Nanobody variants against a bacterial alpha/beta fold hydrolase

A phenylalanine on a helix of the target, a bacterial alpha/beta fold hydrolase, marks this site, and three aromatic side chains of the starting nanobody gather around it. All structures and effects on binding here are computed predictions, not measurements.

Target sequence: MKLFARHLGSAHARPVLIMHGLFGSSDNWMRIGKALGEKYSVYLLDLRNHGNSPHSETHTYPAMTEDVREFLNDHGIDQATLIGHSMGGKVAMLLAQQYPHKVQKLVVVDVAPKVYSTAFFEQLLSALLSLDLSRLRSRQDADAQLASRIPNSVIRNFLLKNLARDEEGRFYWRANLPVLYRSLREIGDTIPEGEPFTGPTLFIRGGNSPYIQPEDEPLLRSRFPTAEIVTIPGAGHWVHYEAPEAFLRVVENFLESRVPGASE

Starting nanobody: DVQLVESGGGLVQPGGSLRLSCVASGFNFKESQMGWVRQAPGKGLEWVSWIWSPSFIGYADSVKGRFAISRDNAKNTLYLQMNRLKPEDTAVYYCARGEFMYLSLNYAGQGTQVTVSS

Modelled complex:
């Protein structure tokens, strides 16, 4: 399907694609995108069923990966650097495995190619889907109704960025919540196995995040033999949001460096 | 400073029950996600249960129907009622605070030992 993207920087610069995580969109990456746009041609994607991209009943990593491959072809991009967070990180890893010639460098943010429990996201989706949007008077009303189940206001604010109004002022979800709810098993699943991606690869983990454990390192190196693993102290799962300056410094150093294992 | 102090572990026969407690201080307990993780001998960390509110609770499949998590916000205390205990429930149990949709090991206590054997 044809994905929505925000473009930053010169179209003639080296292309960088950024893919958000579950419940996210290209908006979440604007700060990072603007900074990288000073040197790169940055595309901030909305993956299927998110943001301004089309909805579909299918929400699998192979399907999302083909959407990004289609995006590259439609924009005449022969090879790009990929930056993917969480769900978007799994899409980026699968694209690099299946189409290594289309991937210059790979940056994976706080996710490993393994199975994750989705019980927590199931409860978040259940809470959002319990809102009767036809009876909402305001975004503040939605926030107040969620507070009894989700006391953390930062989390509610993040989720409610998916709440929008149509031309008639009626509330709707930009994210396809019913499909995402039914697809949680696929979202939490590992990516298909394939040939190792031997291009330059960086894994960035938040120091407070449990998403990449020390026990995962053999798996990362088996699938991505050139992988570097960098920990950003004090950051959680949303590393680019919680520690944007440290995140940018790590990414920019990687993008500018010559990484061992690059084609000779 | 964030402090989490677990108690209530011990030795129990298979089929028995224990109630774990965790007293919290140094943060807004009422608004925090809280939960239990465990580590069996020679194994990695396994999440057991978490709670934000009475209507937002999760359990690992291995403990569903046997364990019940609860909290008392007035006492800043988290509980885990463990029933029909099995030898495979033998572990150190840690109380943990959640951060941005996950339980953080940086905010876990020292743990309480639970041993299930005949």

Numbering runs sequentially along each chain, without an antibody scheme, and makes that phenylalanine target F120. Every replacement is in the binder. Each mutant is compared with the parent sequence, the best design up to that point.

F56→Y is predicted to be damaging. Binder F56 lies among target F120, Q123, L124, R149 and I150, whereas the mutant has no reliable pose. The added hydroxyl may be hard to accommodate in this largely nonpolar patch.

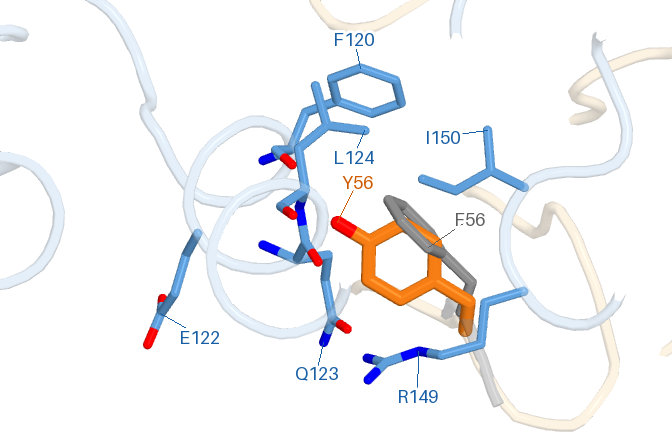
F56→Y laid onto the parent pose near target F120, Q123, L124, R149 and I150, with the old side chain gray, the new one orange and target residues blue. Only one of the repeated predictions is pictured each time, with dashes for its possible hydrogen bonds; the description keeps to bonds found in a majority of the models.

With M101→G, predicted affinity rises sharply. The methionine reaches target L124, I155, F158, L159 and W238, while glycine only grazes F120. The pose shifts: binder F100 leaves target V154 and gains F120, F121 and Y211, and binder Y102 leaves target H237. Removing the side chain plausibly lets the loop seat F100 among the target's aromatic rings. This mutant becomes the parent sequence.

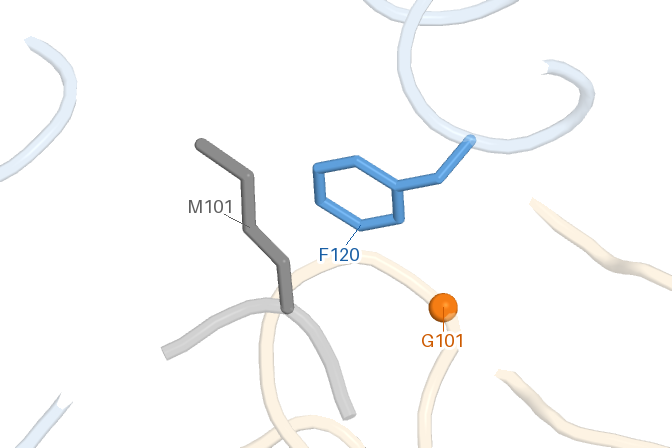
M101→G beside target F120, with the old binder laid onto the new pose.

W50→E + Y102→H is predicted to be very harmful. Binder W50 rests against target F120, but glutamate finds no stable partner. Histidine at 102 keeps target Y116 and P210 and adds Y211, losing the tyrosine's hydrogen bond to the S117 backbone. Binder S53 and S55 also lose hydrogen bonds to target S148 and R149, respectively. The pair does not reveal either replacement's share of the damage.

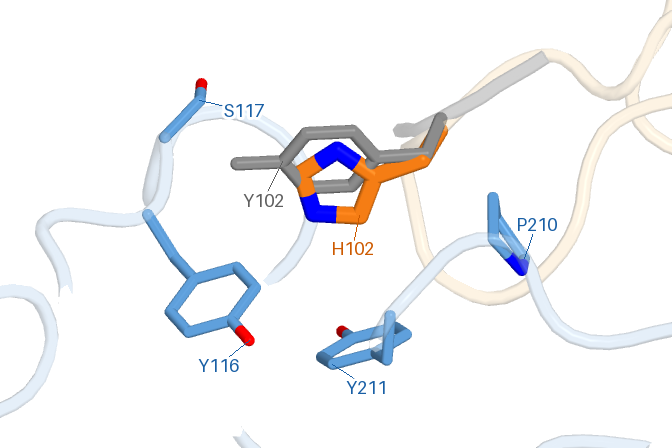
Y102→H with target Y116, S117, P210 and Y211.

F56→L makes predicted affinity fall steeply, and the binder cannot be placed with confidence. Leucine is still hydrophobic, so the patch around target F120, L124 and I150 seems to need the size and flat shape of a phenyl ring as well.

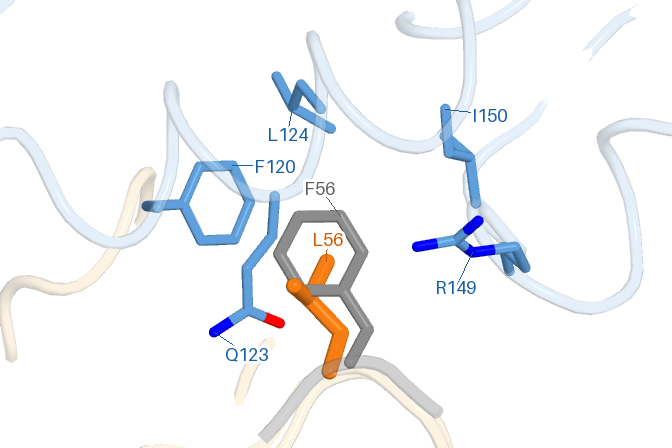
F56→L with target F120, Q123, L124, R149 and I150.

S55→W + Y102→L is predicted to be tolerated, with no gain, and is not kept. Tryptophan lies against target S148 and R149 but lacks the backbone hydrogen bond that binder S55 makes to R149. Leucine touches target Y116, P210 and Y211 and gives up the bond to S117. New packing may offset the lost polar contacts.

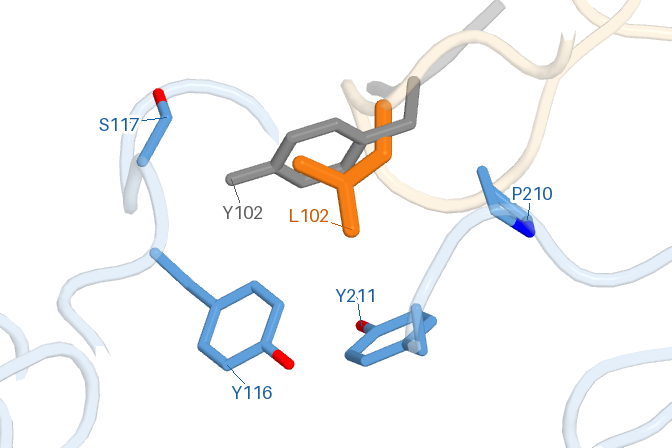
Y102→L with target Y116, S117, P210 and Y211.

For E31→H + I57→H, the prediction is severely damaging. In the parent sequence, binder E31 only brushes target P151 and N152, and binder I57 hydrogen-bonds to target Q123 through its backbone. The mutant has no dependable pose, a loss these sparse contacts do not explain.

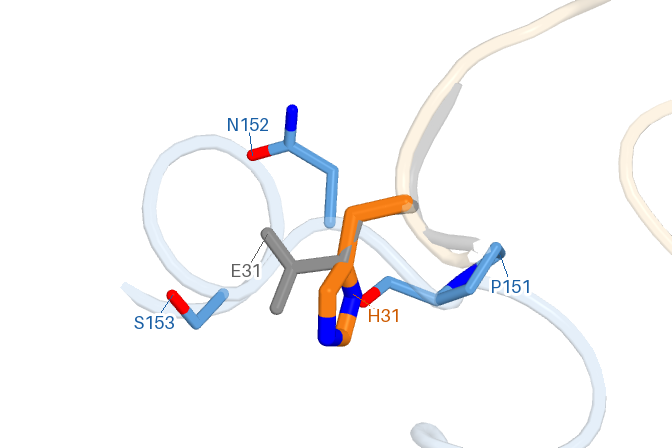
E31→H laid onto the parent pose near target P151, N152 and S153.

Q33→L is predicted to be helpful. Both side chains contact target F120, and nonpolar leucine may suit that ring better than an amide does. Elsewhere, binder Y107 gains packing and a hydrogen bond with target N208, while binder I57 loses its bond to target Q123. L33 joins G101 in the parent sequence.

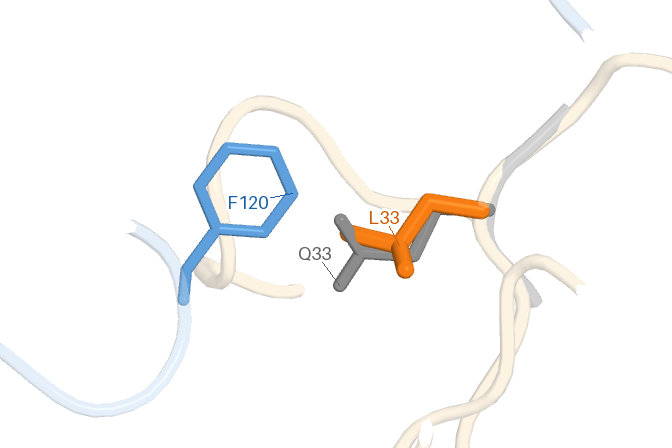
Q33→L with target F120.

S55→T leaves predicted affinity about level, so serine stays. Threonine preserves the hydrogen bond to target R149, as is reasonable for a bond made by the binder's backbone.

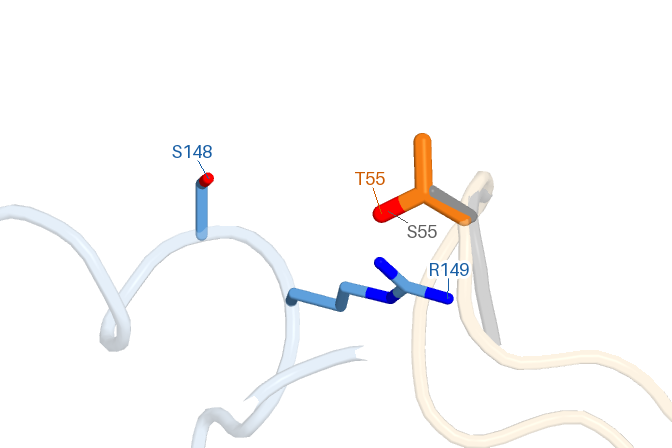
S55→T with target S148 and R149.

After W52→V + F100→I, predicted affinity falls a long way. Binder W52 spans target F120, I150, P151, N152 and I155, and binder F100 nestles among target F120, F121, Y211, H237 and W238. No convincing pose remains. The smaller branched side chains probably cannot cover these surfaces, though their separate effects are unknown.

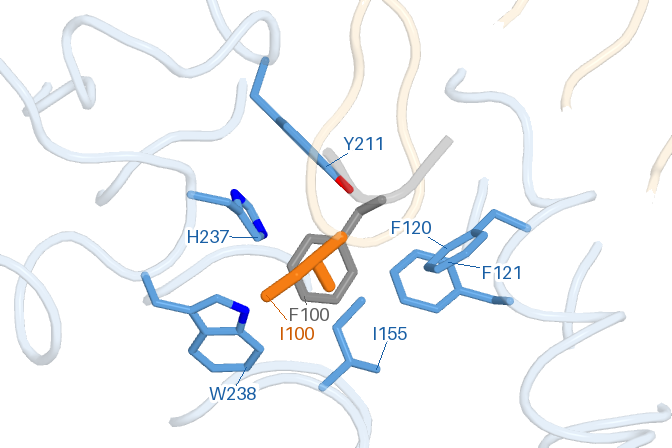
F100→I with target F120, F121, I155, Y211, H237 and W238.

Y102→T is predicted to be harmless but no better, and is not carried forward. Tyrosine contacts target Y116, P210 and Y211 and bonds to the S117 backbone, while threonine retains only P210. The ring and its hydrogen bond therefore appear dispensable.

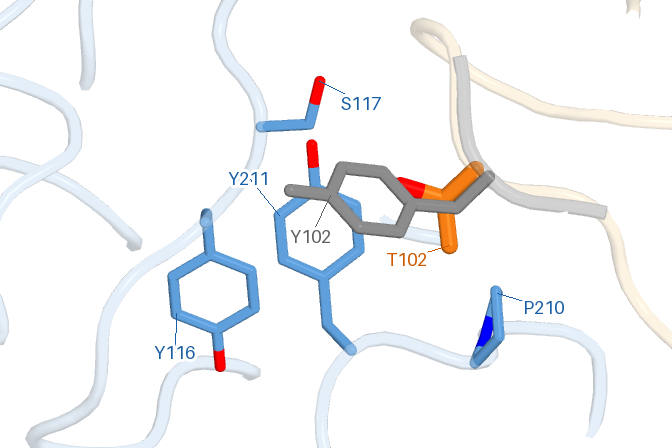
Y102→T with target Y116, S117, P210 and Y211.

N106→F makes little difference to predicted affinity, and the parent sequence stands. The asparagine's hydrogen bond to the target G207 backbone gives way to glancing contact with R205 and Q213. Gains elsewhere, including binder F100 against target L124, may compensate.

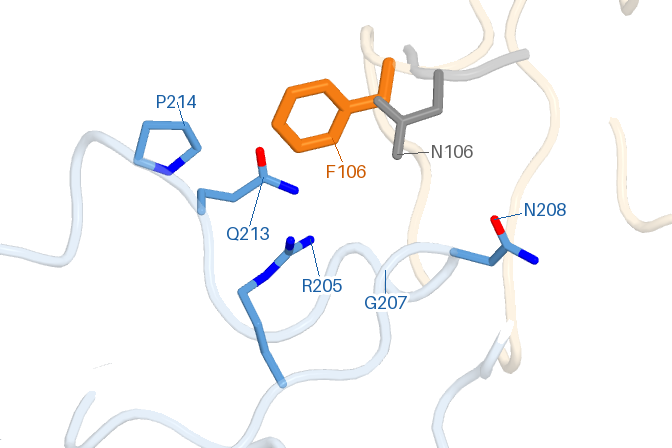
N106→F with target R205, G207, N208, Q213 and P214.

S53→Y is predicted to be strongly damaging. The small serine sits against target R149 and hydrogen-bonds to the backbone of S148 and R149. Tyrosine yields no trustworthy pose, probably because its ring cannot fit so close to the target's main chain.

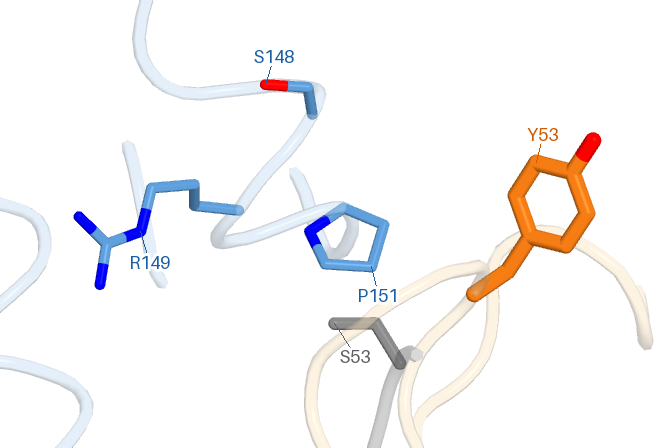
S53→Y with target S148, R149 and P151.

W50→E + Y102→M is predicted to be advantageous, and both replacements enter the parent sequence. Glutamate gives up the tryptophan's contacts with target A119 and F120, while methionine keeps target Y116, P210 and Y211 without the S117 bond. Binder W52 gains target Q123 and L124, and binder E31 settles against target N152. Binder L33 loses target F120, and binder S53 and S55 each lose a hydrogen bond. The repacking may outweigh these losses. Since E50 also appears in the harmful pair with H102, the difference presumably lies in its partner at 102, the presence of L33, or both.

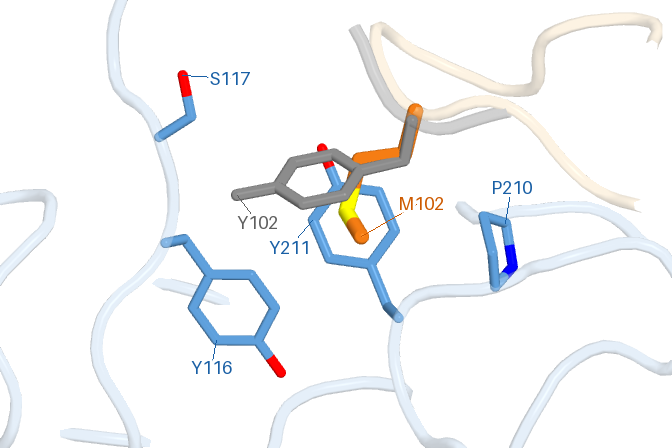
Y102→M with target Y116, S117, P210 and Y211.

L33→F brings a large fall in predicted affinity. Binder L33 has no persistent target contact in this parent sequence, yet the mutant lacks a reliable pose. Direct contacts do not explain this, though the larger ring might crowd neighboring binder residues.

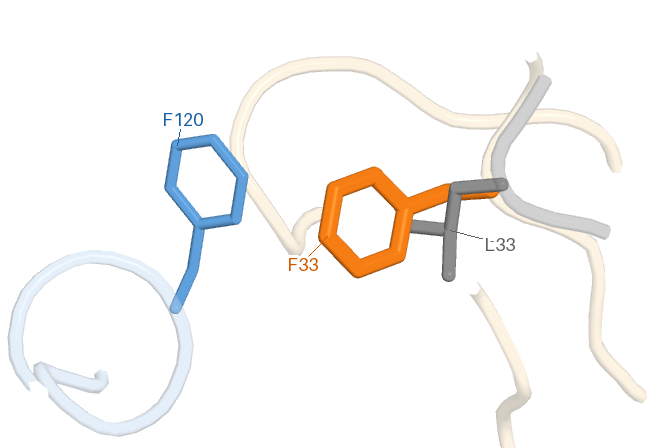
L33→F with target F120.

The best design overall carries Q33→L + W50→E + M101→G + Y102→M. Its modelled interface is confident, and its predicted binding is far better than that of the start.

Final sequence: DVQLVESGGGLVQPGGSLRLSCVASGFNFKESLMGWVRQAPGKGLEWVSEIWSPSFIGYADSVKGRFAISRDNAKNTLYLQMNRLKPEDTAVYYCARGEFGMLSLNYAGQGTQVTVSS

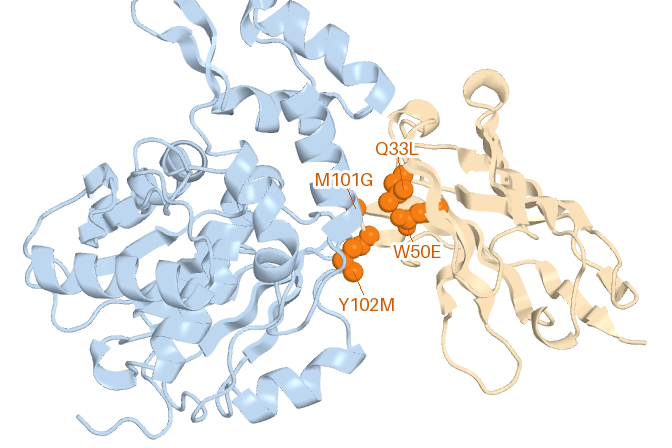
The whole final complex, with the target pale blue, the binder pale orange and side chains that differ from the start as orange spheres.

Against this target, the predictions favor an aromatic core of binder W52, F56 and F100 around target F120, with F100 also reaching target F121, Y211, H237 and W238. Position 56 prefers phenylalanine to tyrosine or leucine, while W52 and F100 are tested only as a pair. The favored support for this core is glycine at 101, a small serine at 53 beside target R149, and leucine at 33.

Binder positions 55, 102 and 106 are more permissive, and glutamate at 50 is favored only in the combination with M102 and L33. The predictions argue against a long methionine at 101, bulky rings at 33 or 53, shrinking the core aromatics, histidines at 31 and 57 together, and E50 paired with H102.